# Reshaping a nanobody interface with PilT

The target was the twitching motility protein PilT from Rickettsiales, possibly a single domain of it.

Target sequence: MKAVFDTNILIDYLSGNLLTYKELKLYKNPQISIITKMEILVGASKDNQEMIREFLDNFTIINLNEEIAEVTVGIRKEHKIKLPDAIIWATAKYSNSLLITRNTKDFPAQAPDIKIPYNI

Starting nanobody: EVQLVESGGGLVQPGGSLTLSCAASGSLKGILDLAWYRQAPGKKRELVAGINFLGVSGYMDSVKGRFTISRDNAKNSVYLQMNSLRAEDTAVYYCAALRLSPGDAYDYWGQGTLVTVSS

Structure prediction before any mutation:
């Protein structure tokens, strides 16, 4: 099973959350959106930038393209989700992957392609 | 391609201390985390503590304040300092590593080292 990891999951990992470690090892092809890469790097300290870039390179990084853009538009029309989150979800749909996220506020947790791996 | 070798297990009295060591060797590029798991007789293997590539550690609630994970990158080793040991800490302790790369994820496991906490 393939997975796209939302930004909050990677932040949990970088903060030492053990439950994230268990989730990352469930998938053979760990993937992230280019949006997630940008969000993580914006938050990274100067001292950690290079190590965090190397960490992110261990994921398949999926760039925004025309197909993802069209799916994003559909999601925005249907769900009233902020554009960065809509792009991340569209990336998972484009890749035929689960979206792994803790964001139950913005994503409909009942959607069949969304997985909430743990709370808190 | 990665070998993990645990050492330091043994018999210890309740309230005692023990340090486990795990030496990593082989192709270590792409190893993100080192972690300790344990498996008590008749129970499932459970995660105990982990340390990520930034040196940030995390702990299971039952060991917080008693166990400390640390990492020596020069020796490619990870350690688990176990203090205030209890009978329920008796288990085989395993060192584990996670490697990620685009298109792949691998777990590597050591052979385990037995810790017995007994009067």
């Amino acid at each position: 099973m393939k997975a796209v990891f939302d930004t909050n999951i990677l932040i949990d990992y970088l903060s030492g959350n053990l439950l994230t470690y268990k989730e990352l090892k469930l998938y053979k092809n760990p993937q992230i959106s280019i949006i997630t890469k940008m969000e993580i790097l914006v938050g990274a300290s100067k001292d950690n930038q290079e190590m965090i870039r190397e960490f992110l390179d261990n994921f398949t990084i999926i760039n925004l393209n025309e197909e993802i853009a069209e799916v994003t538009v559909g999601i925005r029309k249907e769900h009233k989700i902020k554009l960065p989150d809509a792009i991340i979800w569209a990336t998972a749909k484009y890749s035929n992957s689960l979206l792994i996220t803790r964001n139950t506020k913005d994503f409909p947790a009942q959607a069949p392609d969304i997985k909430i791996p743990y709370n808190i | 391609e990665v070998q993990l070798v645990e050492s330091g297990g043994g018999l210890v009295q309740p309230g005692g201390s023990l340090t486990l060591s795990c030496a990593a060797s082989g192709s270590l590029k792409g190893i993100l985390d080192l972690a300790w798991y344990r498996q008590a007789p008749g129970k499932k293997r459970e995660l105990v503590a982990g340390i990520n590539f930034l040196g940030v550690s995390g702990y299971m609630d039952s060991v917080k304040g008693r166990f400390t994970i640390s990492r020596d990158n020069a020796k490619n080793s990870v350690y688990l300092q176990m203090n205030s040991l209890r009978a329920e800490d008796t288990a085989v302790y395993y060192c584990a590593a996670l490697r990620l790369s685009p298109g792949d994820a691998y777990d590597y496991w050591g052979q385990g080292t037995l810790v017995t906490v007994s009067s």

Residues are numbered sequentially along each chain, not by an antibody scheme. The site was mostly helical. Target Y13, L14, M51, I52 and F55 formed a hydrophobic patch facing the binder's CDR2, while target Y21 and K25 met its framework and CDR3. Target K28 and N58 offered further contacts to CDR3.

All structures and effects on binding were computed rather than measured. Each mutant was made from, and compared with, the parent sequence, meaning the best design at that point.

## N52S

In silico, the N52S mutant's affinity fell far below that of the parent sequence. Binder N52 had packed against target Y13 and hydrogen-bonded to the backbone of Y13 and L14. Serine may be too short to make those bonds, although the mutant could not be placed reliably.

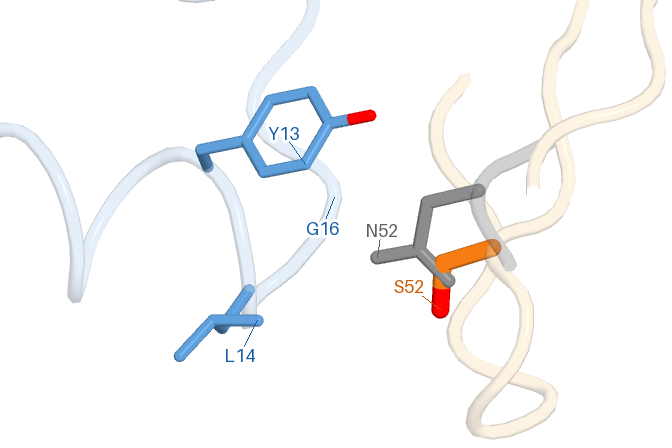
N52S, with the old side chain in gray, the new one in orange, and target Y13, L14 and G16 in blue. Each close-up shows one of several predicted models, with close polar atoms joined by dashes; the text counts only contacts that most of the models share.

## P102L

P102L was not expected to alter affinity. In CDR3, proline had rested against target N58, whereas leucine lay against F59 and T60. Trading one contact for others brought no evident advantage, and proline stayed.

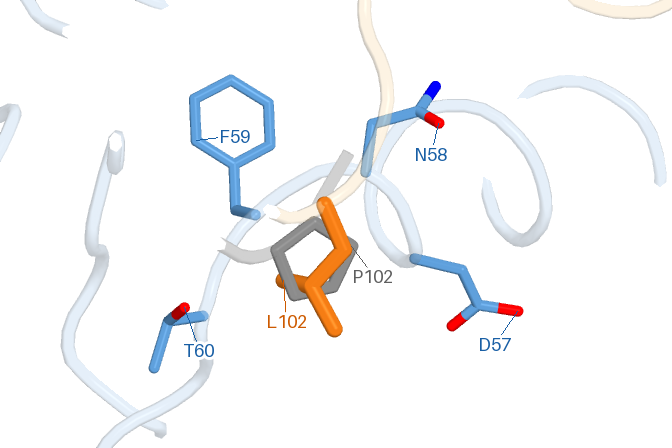
P102L beside target D57, N58, F59 and T60.

## D33E

The binder with D33E was predicted to outbind the parent sequence. This CDR1 replacement kept the negative charge and added one methylene. The hydrogen bond to target Y13 survived, packing on Y13 and Y21 was lost, and the backbone of binder L32 gained a hydrogen bond to target Y13. The extra reach may have let the loop settle more favorably. D33E was carried forward.

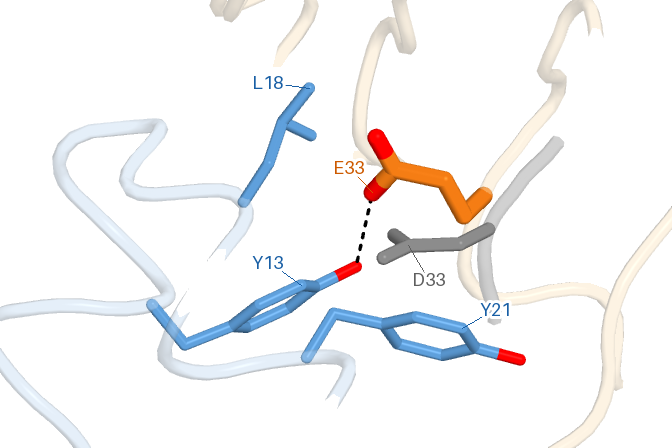
D33E beside target Y13, L18 and Y21.

## G58H/D107Q

G58H/D107Q was predicted to weaken binding greatly. Binder G58 had grazed target G16 and L18, and binder D107 had formed a salt bridge with target K25. Histidine added bulk and glutamine removed a charge. Either could have been responsible, and no dependable model of the complex emerged.

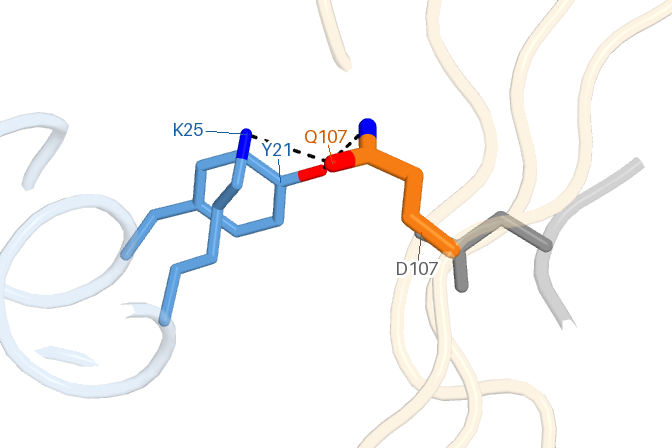
D107Q beside target Y21 and K25.

## S57A/P102D

Adding S57A/P102D was expected to make no difference to binding. Before and after, binder position 57 only brushed target G16, and position 102 only brushed target K28. The new aspartate formed no salt bridge with that lysine, and neither replacement was kept.

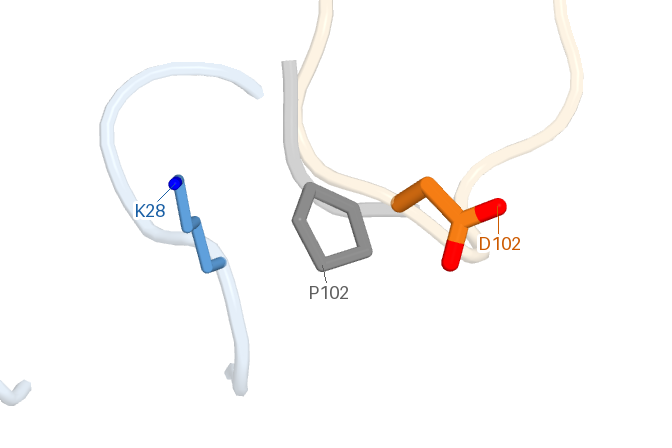
P102D beside target K28.

## F53W/D107K

The computed affinity of F53W/D107K declined sharply. Binder F53 had sat against target Y13, L14, M51, I52 and F55, where the larger tryptophan might not fit. D107K put a positive charge where an acid had paired with target K25. With the mutant's placement uncertain, crowding and repulsion could not be told apart.

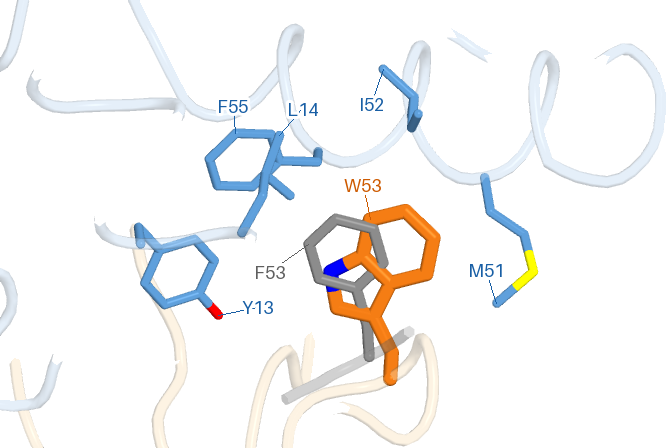
F53W beside target Y13, L14, M51, I52 and F55.

## N52L/S101Q/P102E

In silico, N52L/S101Q/P102E lowered affinity substantially, leaving no convincing bound arrangement. Binder S101 had lacked a stable contact, and P102 had already tolerated two replacements. Suspicion therefore fell on N52L, since a leucine side chain cannot hydrogen-bond to the backbone of target Y13 and L14. That reading agreed with N52S, though this mutant did not isolate the cause.

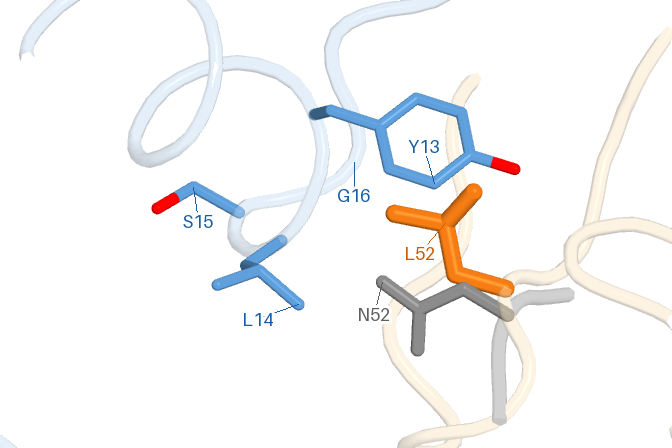
N52L beside target Y13, L14, S15 and G16.

## E33D/D107E

The binder with E33D/D107E was predicted to underperform the parent sequence. Binder E107 kept the salt bridge to target K25 and added a hydrogen bond to Y21, while binder D33 regained its packing on target Y13 and Y21. These added contacts did not explain the decline. Undoing the earlier D33E was a plausible cause, leaving the effect of D107E unresolved.

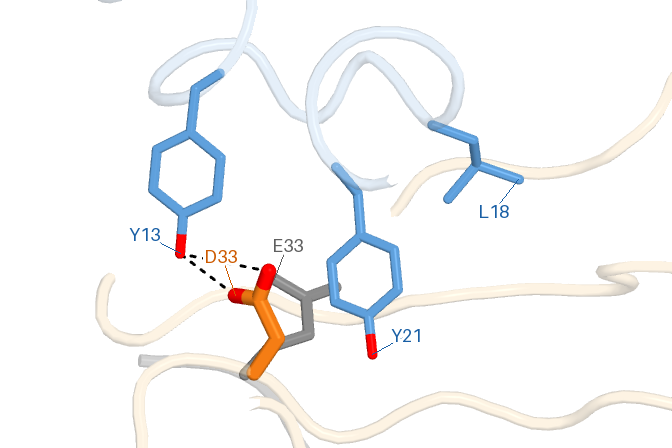
E33D beside target Y13, L18 and Y21.

## F53V/R99Q/G103W

F53V/R99Q/G103W was predicted to weaken binding. Of the target patch that phenylalanine had covered, valine reached only Y13, and binder E33 lost its hydrogen bond to that tyrosine. Binder Q99 added a backbone hydrogen bond to target Y21, and W103 met target K28. These gains apparently did not offset the losses.

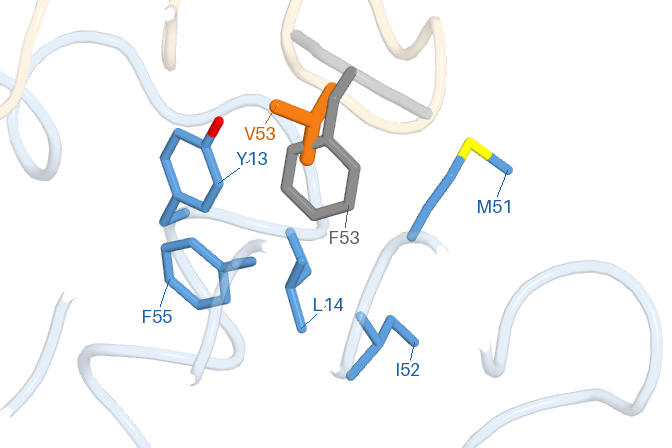
F53V beside target Y13, L14, M51, I52 and F55.

## G58T/G103W

Adding G58T/G103W was expected to make binding much weaker. Threonine pressed against target G16 and L18, and tryptophan against K28. Meanwhile, binder E33 lost its hydrogen bond to target Y13, N52 lost its packing on the same ring, and binder M60 left target L18. Enlarging one or both glycines may have displaced more useful contacts.

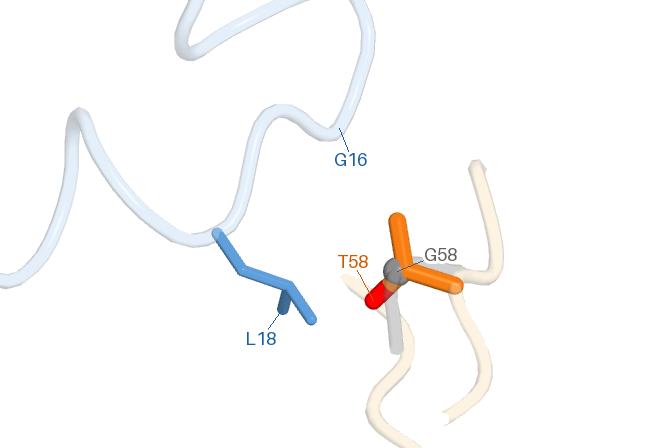
G58T beside target G16 and L18.

## S57Q/G58I/R99F

In silico, the affinity of S57Q/G58I/R99F was on par with that of the parent sequence. The binder shifted: I58 lay against target G16, Q57 had no lasting partner, and F99 lacked the backbone hydrogen bond that R99 had made to target K25. Binder N52 lost its bonds to target Y13 and L14, but new packing of L32 on target Y21, and of E33 and L98 on target L18, may have compensated. The mutant was not retained.

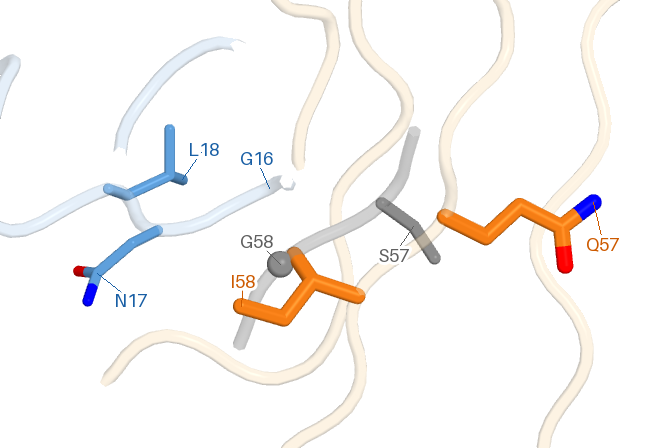
G58I and S57Q beside target G16, N17 and L18.

## F53M

F53M was not expected to change affinity. Methionine packed against target Y13, E54 and F55 and made a backbone hydrogen bond to Y13, giving up L14, M51 and I52. Binder E33 lost its bond to target Y13, while S101 gained one to target K25. A long, flexible hydrophobic side chain seemed an adequate substitute, but phenylalanine stayed.

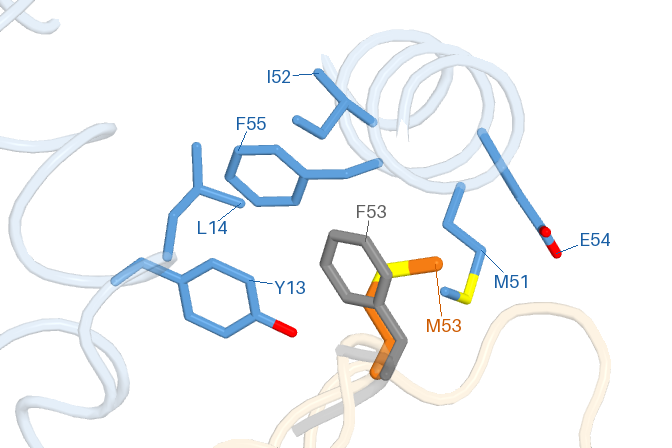
F53M beside target Y13, L14, M51, I52, E54 and F55.

## L32M

The binder with L32M matched the parent sequence in predicted affinity. Both residues leaned on target F55 and hydrogen-bonded to Y13 through their own backbone. Similar hydrophobic side chains apparently did the same job, and leucine was kept.

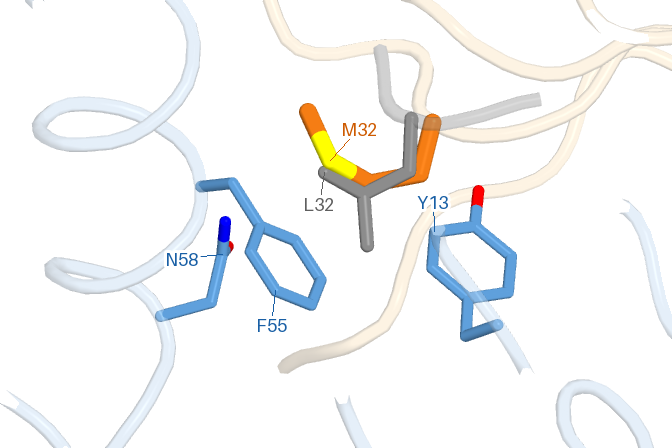
L32M beside target Y13, F55 and N58.

## L100R/A105Q

L100R/A105Q was predicted to strengthen binding. Binder L100 had packed against target L24, P30, N58 and F59, whereas arginine made a backbone hydrogen bond to N58. Binder Q105 hydrogen-bonded to the backbone of target K25, where alanine had made no stable contact.

Elsewhere, binder E33 gained a salt bridge to target K25, although L32, N52 and L98 each gave up contact with a target tyrosine. The new polar interactions may have outweighed the losses, but neither replacement was tested alone. Both entered the parent sequence.

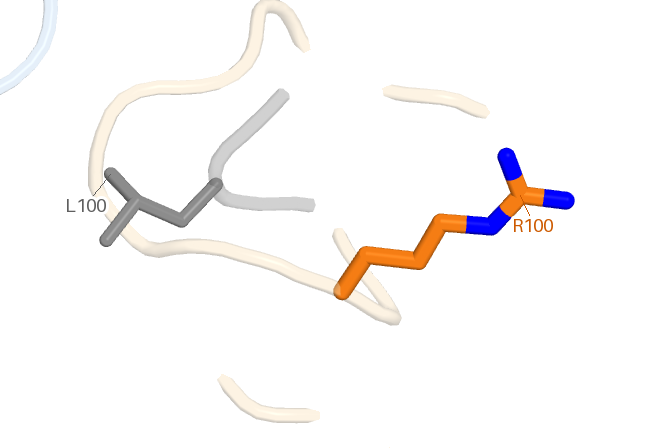
L100R, with the old binder laid onto the new pose and no target residue close enough to be drawn.

## G103F

Adding G103F was expected to leave binding much as it was. Phenylalanine covered target L24, P30, N58 and F59, the surface once occupied by binder L100, whereas glycine had made only glancing contacts. However, binder R100 and Q105 lost their hydrogen bonds to target N58 and K25, respectively. The changes seemingly cancelled, and G103F was set aside.

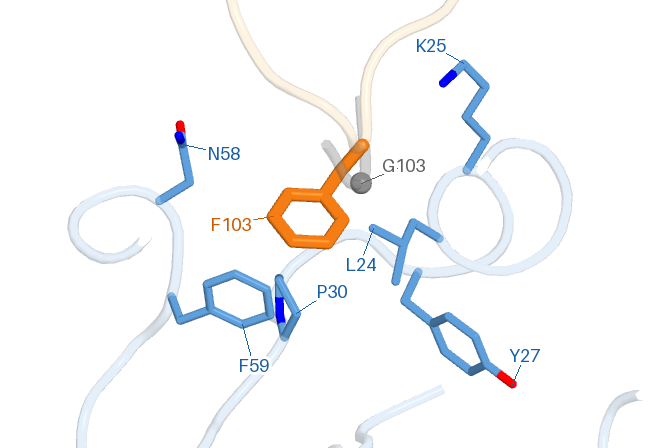
G103F beside target L24, K25, Y27, P30, N58 and F59.

## E33D

In silico, the E33D mutant's affinity declined relative to the parent sequence. Aspartate kept the contacts with target Y13 and Y21 but lost the salt bridge to K25. Glutamate had also been favored before that bridge existed, so its advantage probably lay in its reach generally rather than in one bond.

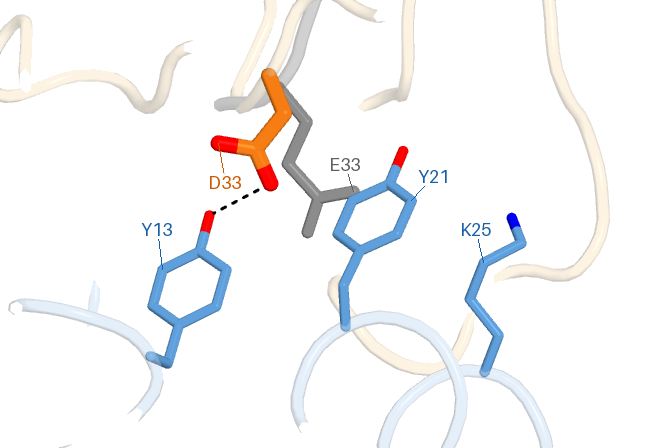
E33D beside target Y13, Y21 and K25.

## L98W/G103T/D107E

L98W/G103T/D107E was expected to raise affinity. Binder L98 had only skimmed target K25, but tryptophan spread across Y21, L24 and K25. Binder D107 had by now lost steady contact, and the longer glutamate formed a salt bridge with target K25 and a hydrogen bond to Y21. T103 merely brushed target K28.

Binder A35 and Y37 also gained contacts with target Y21, while E33 gave up its salt bridge. A broad ring and a longer acid plausibly suited this helix face, though their contributions were not separated. All three replacements were carried forward.

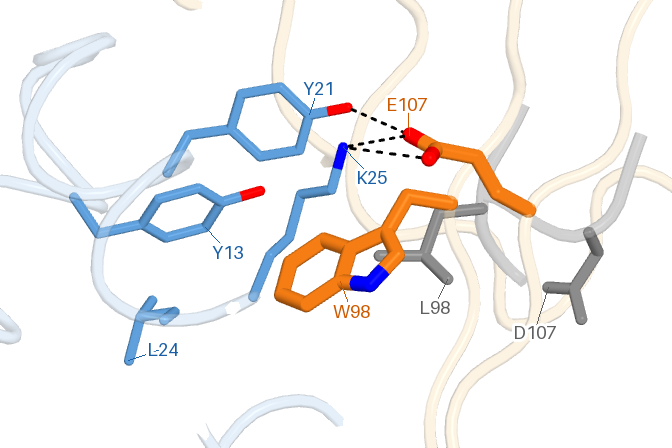
L98W and D107E beside target Y13, Y21, L24 and K25.

## Q105Y/E107S

The binder with Q105Y/E107S was predicted to bind less well than the parent sequence. Binder Q105 had hydrogen-bonded to the backbone of target K25, while E107 had paired with that lysine's charge and bonded to target Y21. Tyrosine and serine scarcely reached the lysine. Losing these polar contacts probably explained the decline, and the parent sequence stood.

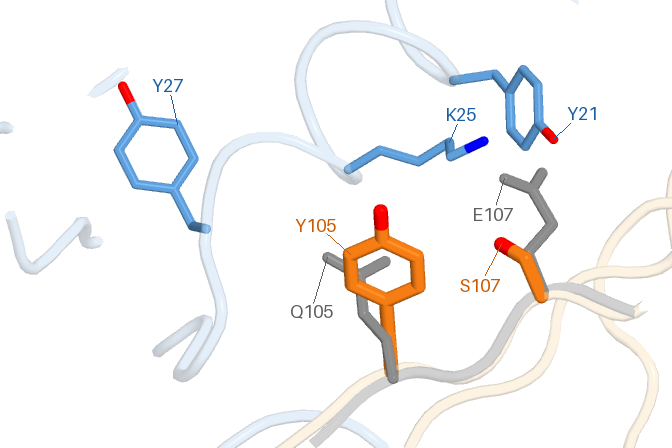
Q105Y and E107S beside target Y21, K25 and Y27.

## The final design

The best design carried D33E/L98W/L100R/G103T/A105Q/D107E. It was predicted to bind far better than the starting nanobody, and its interface was modelled with confidence.

Final sequence: EVQLVESGGGLVQPGGSLTLSCAASGSLKGILELAWYRQAPGKKRELVAGINFLGVSGYMDSVKGRFTISRDNAKNSVYLQMNSLRAEDTAVYYCAAWRRSPTDQYEYWGQGTLVTVSS

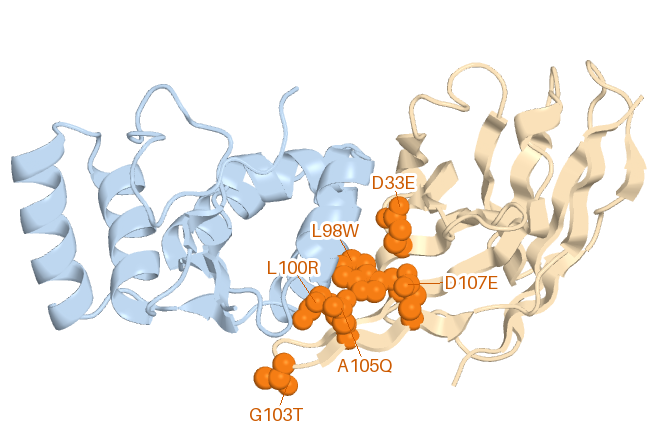
The final complex, with the target in pale blue, the binder in pale orange, and side chains that differ from the start as orange spheres.

## What this target wants from a binder

Around target Y13 and its hydrophobic patch, the predictions favored an asparagine at binder position 52, able to bond to the target backbone, and a sizeable hydrophobic side chain at 53, either phenylalanine or methionine. Leucine or methionine served at 32. The preference for glutamate over aspartate at 33 was especially clear, having been isolated in both directions.

Around target Y21 and K25, they favored a broad aromatic residue at binder position 98, a hydrogen-bonding glutamine at 105 and a long acid at 107. Binder R100 accompanied these, bonding in the final model to the backbone of target Y27 and K28. The evidence here supported combinations rather than single residues.

The predictions argued against shortening binder N52 or E33. They also disfavored combinations that removed the acid at 107, put valine or tryptophan at 53, or placed tryptophan at 103. Added bulk at 58 was tolerated only in a mutant that shifted its pose, and new packing at 102 or 103 brought no predicted gain when it merely replaced existing contacts.